The target is a bacterial Trm112 family protein: MNASLLNKLCCPIDKHDLNIRIFAQHEDGEIKEALLTCPACSRYYPVVYGIPIMTPDAYREKALEEPILQKWGLEIAEGASQPFLLKE

The starting design is a 92-residue minibinder: SNYHYAYFKSKEFDKKLDKAIKNLKKIVKESNDIFAKYALLQLELFKKALESEGFEFVEFNGVYYLLGPPKGEEAKAKKVQNEIKKELKKIQ

The two are predicted to dock like this:
Amino acid sequence: MNASLLNKLCCPIDKHDLNIRIFAQHEDGEIKEALLTCPACSRYYPVVYGIPIMTPDAYREKALEEPILQKWGLEIAEGASQPFLLKE
Amino acid sequence: SNYHYAYFKSKEFDKKLDKAIKNLKKIVKESNDIFAKYALLQLELFKKALESEGFEFVEFNGVYYLLGPPKGEEAKAKKVQNEIKKELKKIQ
Repeated sequence: MNASLLNKLCCPIDKHDLNIRIFAQHEDGEIKEALLTCPACSRYYPVVYGIPIMTPDAYREKALEEPILQKWGLEIAEGASQPFLLKE
Repeated sequence: SNYHYAYFKSKEFDKKLDKAIKNLKKIVKESNDIFAKYALLQLELFKKALESEGFEFVEFNGVYYLLGPPKGEEAKAKKVQNEIKKELKKIQ
């Protein structure tokens, strides 16, 4: 994911600008691994292999995302009113 | 809404999507990396939704976002996702 794409991304739920935390970046500036978060709804969206995972909840798989978040030292919130929120 | 047809048929977008899928398939075959498998699953789903009628997208700032499954077709969407998962198991 390059900076041009990042500047165009918004939260698919509320269209808010996203915050980013970068975990892996190529020497040419391509973002390979990152966490996108919406400050309005608190949802997270992982970036893996430069691909932002921003599909609806029905198409996202918590069991496949848990190992990704664990690599980054993060954890999915349990019992939250919405899926795909991070544990504080 | 008719606007999703105008944004889905770019040759440049199709080439980038196909190239990303091809690269991820190679990584999955060579490393069995769970991150690559998840990215590949998501891109294959996105491509399948673009090729199918009735899936809804919204466009903002030139970026396309898949909405939920079509109303009353949640079982069809689940079937598509399961077919993709079966194909991903063959890449080993």

The site centres on target loops that display Val48, Tyr49, Ile51, Ile53 and Tyr59. The binder's second helix lies across them and reaches the target's Glu61, Leu64, Glu65, Ile68 and Lys71, while its two strands meet the target around Cys10, Pro12 and Lys15. All structures and binding effects here are computed predictions, not measurements. Each mutant is compared with the parent sequence, meaning the best design so far.

## Mutant 1

Changing binder Asp33 to Thr, Leu45 to Asn and Gly68 to Val gives a far poorer predicted binder. Loop residue 33 loses its hydrogen bond to target Tyr49. In the second helix, Leu45 rests against target Tyr59, whereas Asn bonds to that residue's backbone and touches target Leu64. The whole binder shifts, and no single edit can be blamed.

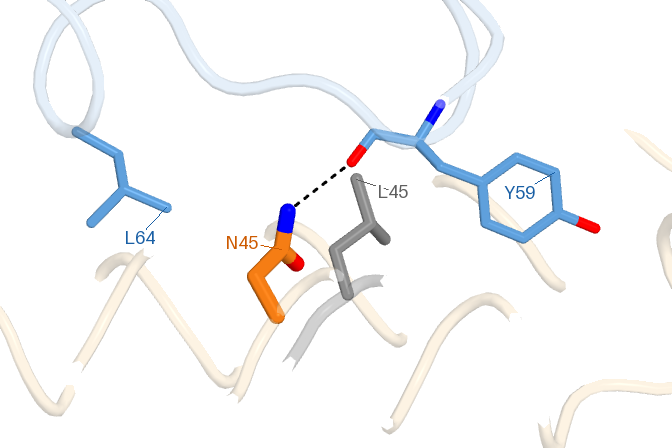
Leu45 to Asn near target Tyr59 and Leu64, with the old binder overlaid on the new pose (old side chain gray, new orange, target residues blue). The close-ups each come from a single predicted structure, whose polar contacts are dashed; the discussion ignores those that don't recur across predictions.

## Mutant 2

With Ala39 to Glu, Gln42 to Arg and Ala77 to Arg, the design is a much poorer predicted binder and cannot be placed reliably. In the parent sequence, Ala39 grazes target Val48, Ile51 and Ile53, Gln42 hydrogen-bonds to target Thr55 and the Tyr59 backbone, and Ala77 touches that tyrosine. Large charged groups probably fit badly in these close quarters.

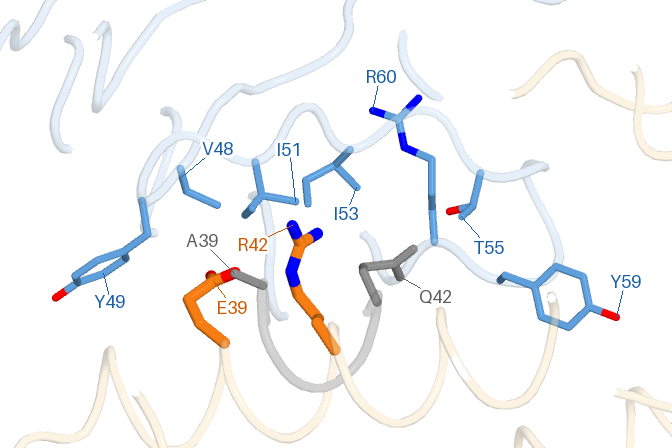
Gln42 to Arg and Ala39 to Glu, overlaid on the earlier pose near target Val48, Ile51, Ile53 and Thr55.

## Mutant 3

Binder Glu53 to Gly leaves predicted binding about the same. Neither residue at this loop position holds a contact with the target. Binder Phe35 loses touch with target Glu33, and the edit is not kept.

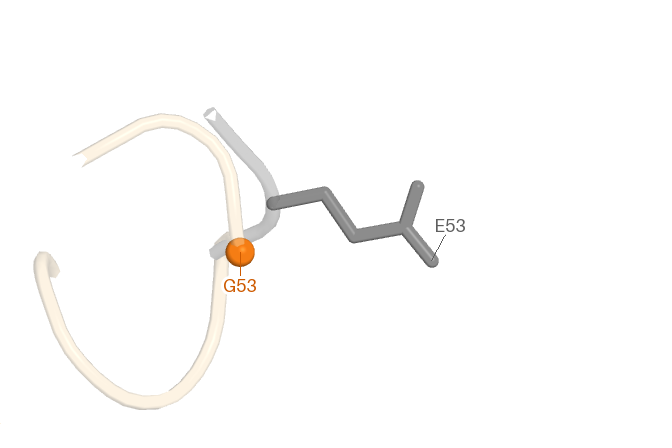
Glu53 to Gly, with no target residue close enough to draw.

## Mutant 4

Leu24 to Ile, Phe35 to Arg and Tyr65 to Lys make a far poorer predicted binder, with no dependable placement. The original Leu24 and Phe35 both touch target Tyr49, with Phe35 also reaching Ile68 and Lys71, while binder Tyr65 covers target Cys10, Pro12 and Met54. Replacing aromatic rings with positive charges plausibly spoils this largely nonpolar packing.

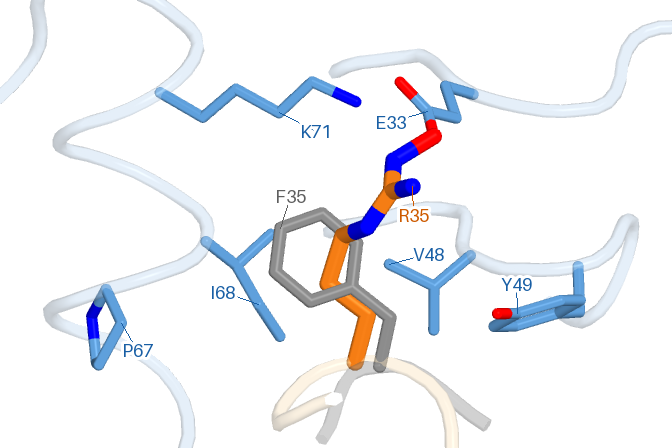
Phe35 to Arg beside target Val48, Tyr49, Ile68 and Lys71.

## Mutant 5

Phe35 to Asp, Ala39 to Pro and Val58 to Glu yield a better predicted binder, which becomes the parent sequence. Asp35 gives up much of the ring's packing but keeps target Ile68 and forms a salt bridge with target Lys71. Pro39 nestles against target Val48, Tyr49 and Ile51, a patch alanine only skims. On the first strand, Glu58 adds a salt bridge to target Lys15. Proline usually strains a helix, so its fit may repay that cost, though the edits cannot be credited separately.

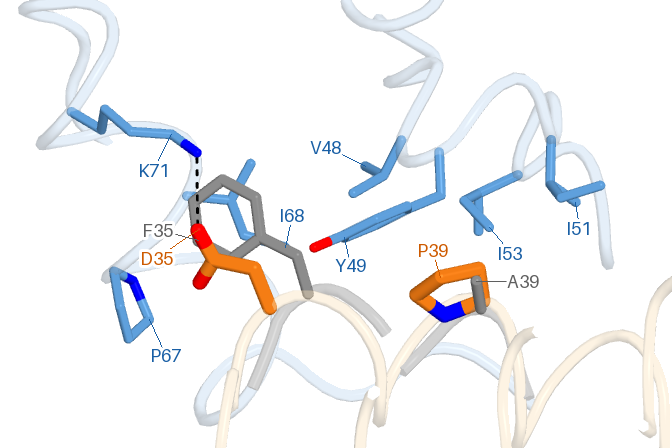
Phe35 to Asp and Ala39 to Pro with target Val48, Tyr49, Ile51, Ile68 and Lys71.

## Mutant 6

Next come Leu24 to Asp, Glu58 to Ile and Ala77 to Ile, and the result is a much poorer predicted binder whose position is uncertain. Asp puts a charge where leucine meets target Tyr49, Ile58 cannot pair with target Lys15, and Ile77 may crowd target Tyr59.

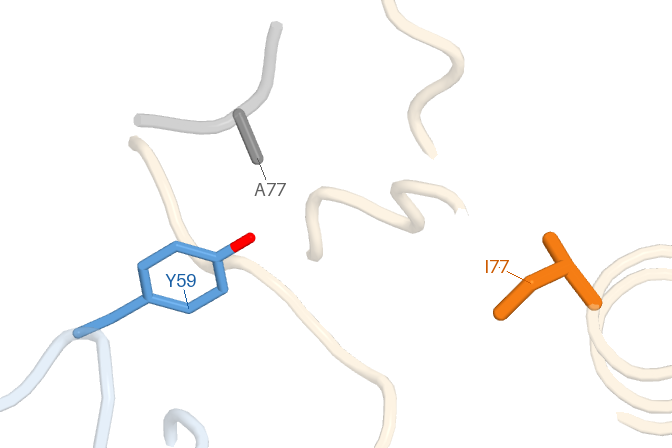
Ala77 to Ile near target Tyr59, overlaid on the earlier pose.

## Mutant 7

The mutant carrying Tyr38 to Gln, Gln42 to Asn and Phe60 to Tyr is a poorer predicted binder. Position 38 loses its hydrogen bonds to target Glu65 and the Glu61 backbone, and the shorter Asn42 no longer bonds to target Thr55 or Tyr59. Tyr60 keeps phenylalanine's contacts with target Cys10 and Lys15, so the helix edits are the likelier cause.

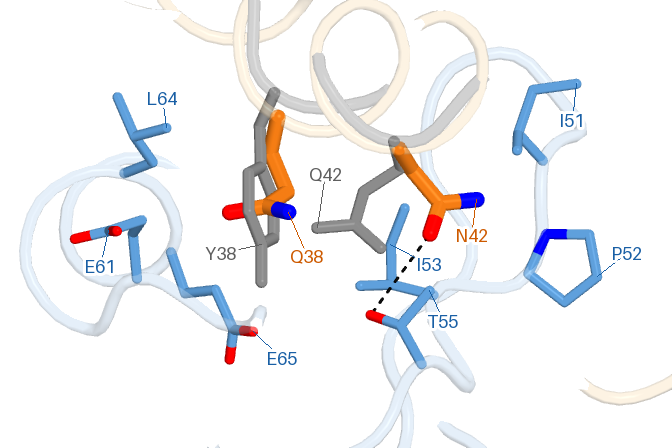
Tyr38 to Gln and Gln42 to Asn among target Ile53, Thr55, Glu61 and Glu65.

## Mutant 8

Ala36 to Phe, Leu43 to Trp and Ala77 to Asn produce a far poorer predicted binder that finds no convincing pose. The original residues sit against target Tyr49, Ile51 and Tyr59, respectively. Every replacement is larger, which suggests overcrowding.

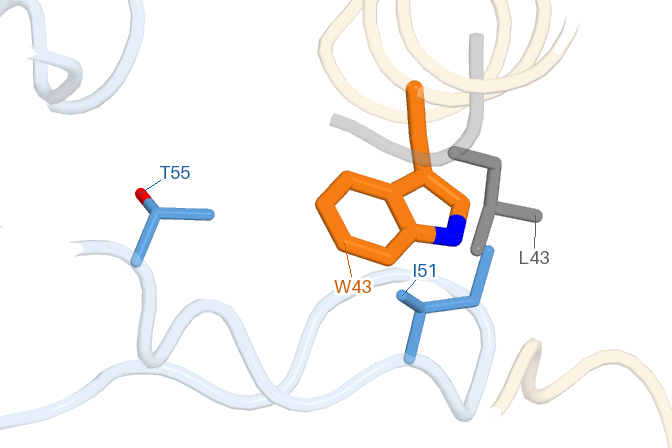
Leu43 to Trp beside target Ile51 and Thr55.

## Mutant 9

After Gln42 to Glu, Val63 to Glu and Lys85 to Phe, the design is a much poorer predicted binder. The pose moves, and Glu42 ends up without glutamine's hydrogen bonds and near target Glu65, a likely repulsion. Position 63 lets go of target Lys8 and Leu9, and position 85 loses its salt bridge to target Glu61.

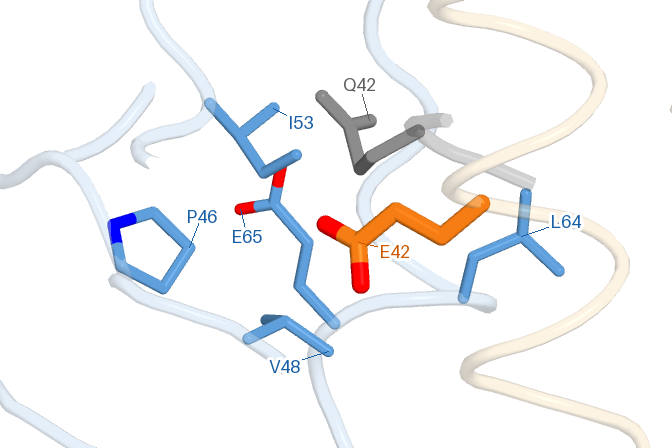
Gln42 to Glu near target Ile53, Leu64 and Glu65, with the old binder overlaid on the new pose.

## Mutant 10

On its own, Pro70 to Lys makes a better predicted binder and is carried forward. Neither residue at this loop position engages the target. Elsewhere, binder Asn61 gains a hydrogen bond to the target's Lys8 backbone, and binder Ala77 leaves target Tyr59. Removing proline may let the fold settle differently, but the contacts offer no direct explanation.

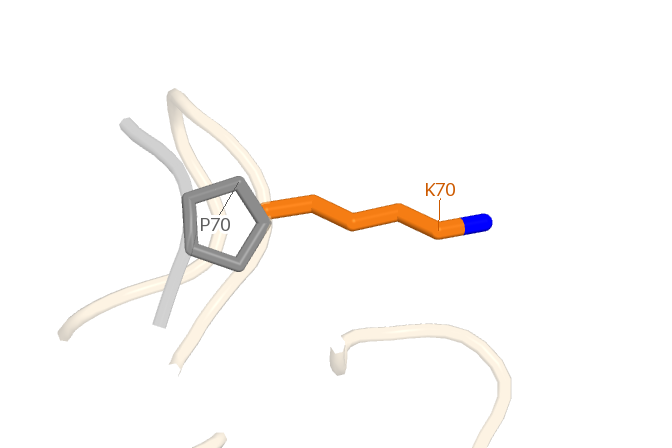
Pro70 to Lys, with no target residue within drawing range.

## Mutant 11

Leu45 to Lys gives a poorer predicted binder. Lysine gains a salt bridge to target Glu61 and a hydrogen bond to the target's Tyr59 backbone, but leucine's packing against that tyrosine disappears, as does binder Asn61's bond to target Lys8. Nonpolar contact seems worth more here, perhaps because polar groups must shed water before they pair.

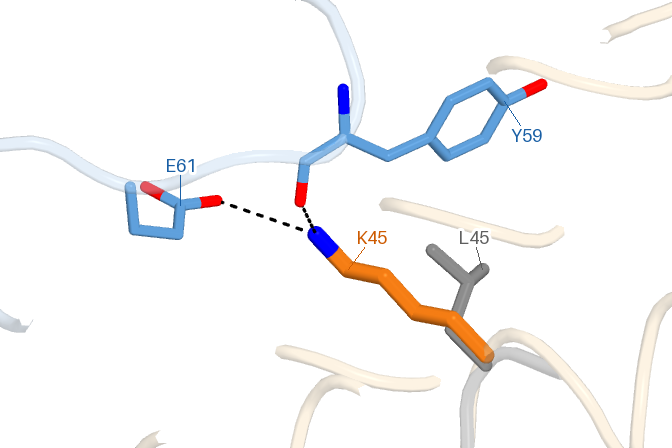
Leu45 to Lys with target Tyr59 and Glu61.

## Mutant 12

Together, Val28 to Ile, Glu44 to Leu and Ile84 to Val make a better predicted binder, and all three enter the parent sequence. They lie one in each helix, with no lasting target contact before or after. The interface does not explain the gain; an effect on the binder's own fold is possible.

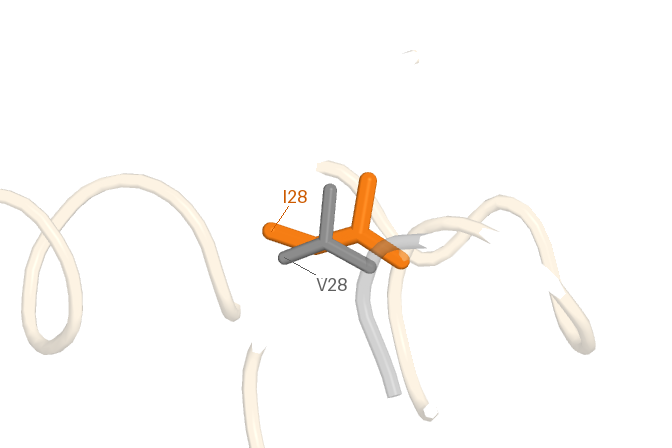
Val28 to Ile, with no target residue near enough to show.

## Mutant 13

Combining Pro39 to Leu, Gln42 to His and Phe60 to Lys results in a poorer predicted binder. Leu39 trades target Val48 for Ile53. His42 retains the hydrogen bond to target Thr55 but loses the one to the Tyr59 backbone, and Lys60 drops target Lys15. Binder Tyr38 also loses target Glu61, so the cost may be spread over several positions.

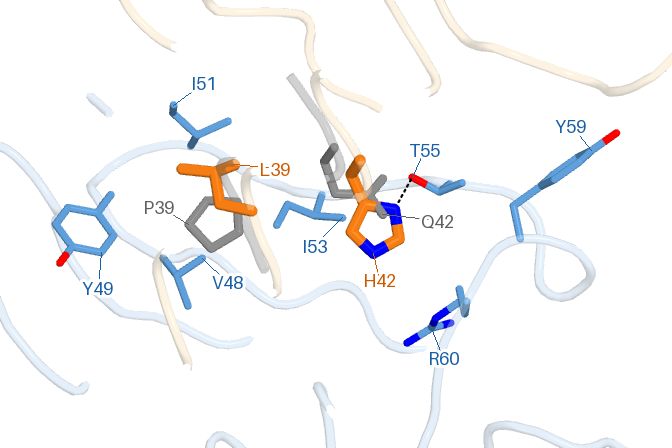
Gln42 to His and Pro39 to Leu near target Val48, Ile53, Thr55 and Tyr59.

## Mutant 14

Tyr5 to Phe is neither a better nor a poorer predicted binder, and the parent sequence stays. Without its hydroxyl, this loop residue loses both its packing and its backbone hydrogen bond with target Pro52, so that contact appears dispensable.

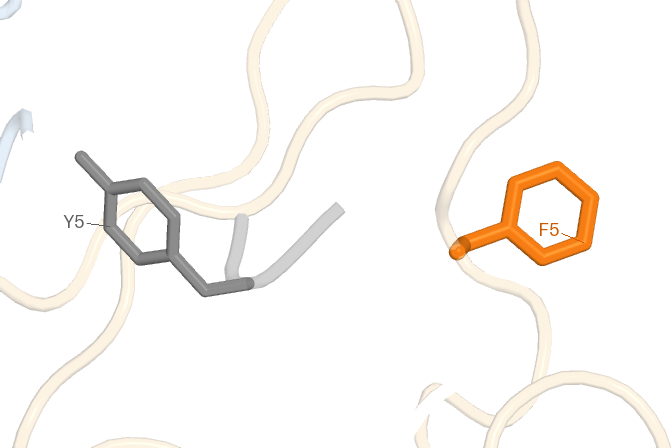
Tyr5 to Phe, with the old binder overlaid on the new pose and no target residue in range.

## Mutant 15

Ser1 to His, Asp35 to Tyr and Gln81 to Phe give a comparable predicted binder and are not kept. Tyr35 exchanges the salt bridge for packing along target Pro67, Ile68 and Lys71, and removes a negative charge near target Glu33. Phe81 stays on target Tyr59 but loses a hydrogen bond to the Ala58 backbone, while His1 holds no contact. Gains and losses may cancel.

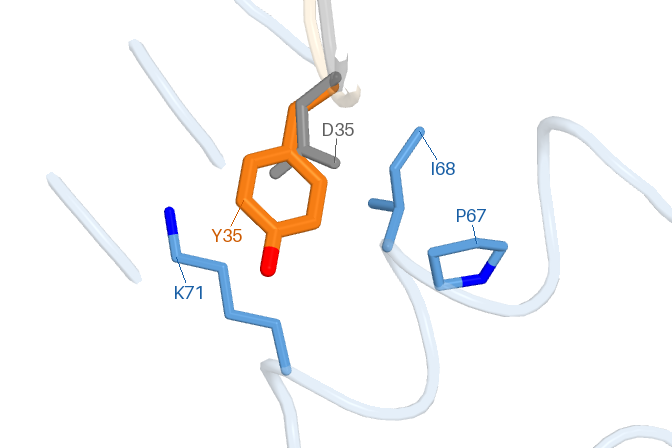
Asp35 to Tyr beside target Pro67, Ile68 and Lys71.

## Mutant 16

Pro39 to Phe, Glu58 to Lys and Leu88 to Phe add up to a far poorer predicted binder. Phe39 loses target Val48, and binder Leu43 comes off target Ile51, as though the ring were too bulky. Lys58 turns a salt bridge with target Lys15 into a probable repulsion. Fuller contact between Phe88 and target Leu64 does not rescue the mutant.

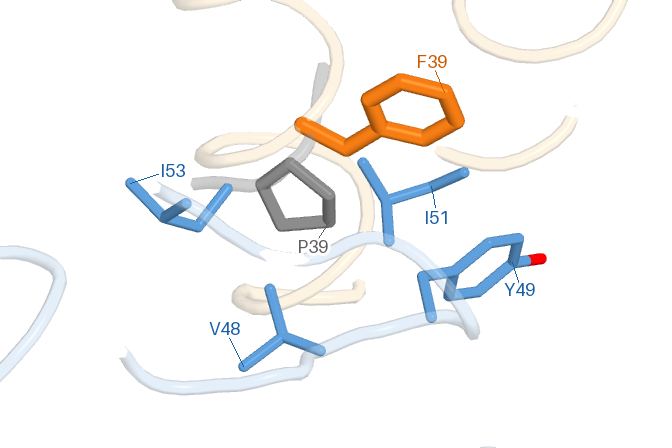
Pro39 to Phe among target Val48, Tyr49, Ile51 and Ile53.

## Mutant 17

With Tyr5 to Ser, Glu58 to Ser and Leu67 to Ala, predicted binding is essentially unchanged, and the parent sequence stands. Ser5 loses target Pro52, Ser58 loses the salt bridge to target Lys15, and position 67 still only brushes target Pro56. That salt bridge therefore looks optional.

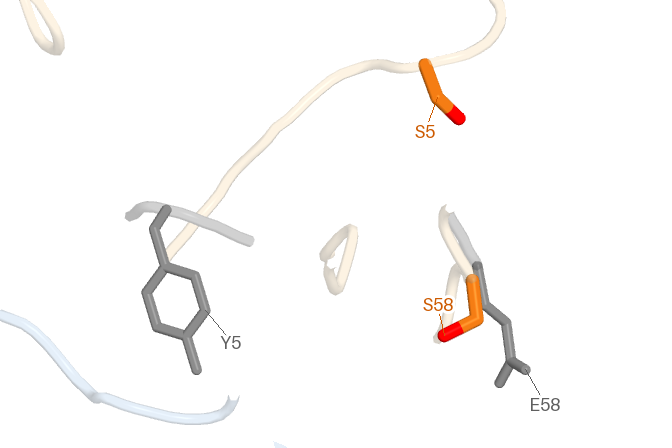
Tyr5 to Ser and Glu58 to Ser, with the old binder overlaid on the new pose and no target residue close enough to draw.

## What the target wants

The best design is mutant 12, a far better predicted binder than the start. It carries Val28 to Ile, Phe35 to Asp, Ala39 to Pro, Glu44 to Leu, Val58 to Glu, Pro70 to Lys and Ile84 to Val.

Its sequence is: SNYHYAYFKSKEFDKKLDKAIKNLKKIIKESNDIDAKYPLLQLLLFKKALESEGFEFEEFNGVYYLLGPKKGEEAKAKKVQNEVKKELKKIQ

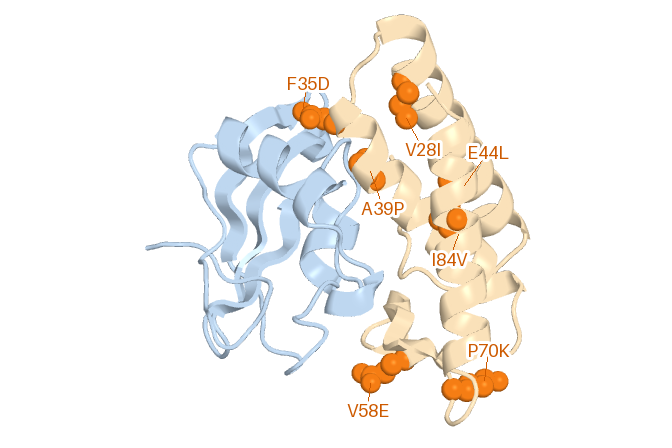
The final complex, with the target pale blue, the binder pale orange and side chains that differ from the start as orange spheres.

The predictions favor an interface carried by the binder's second helix. Tyr38 and Gln42 supply hydrogen bonds to target Glu65, Thr55 and nearby backbone. A compact Pro39 fits the target's Val48, Tyr49 and Ile51 patch, and leucines at 43 and 45 cover target Ile51 and Tyr59. Around this core, binder Leu24, Asp33 and Ala36 flank target Tyr49, aromatics at 60 and 65 cover the target's Cys10 region, and binder Lys85 pairs with target Glu61.

The margins look more forgiving: binder position 35 accepts Asp or Tyr, 58 accepts Glu or Ser, and Tyr5 is replaceable. Edits away from the interface can also improve predicted binding.

The predictions argue against charge at binder positions 24, 39 and 42, bulky rings at 36, 39 and 43, polar replacements for Leu45, and positive residues facing target Lys15 or Lys71. Of these warnings, only Leu45 to Lys is tested alone; the rest are inferred from combined edits.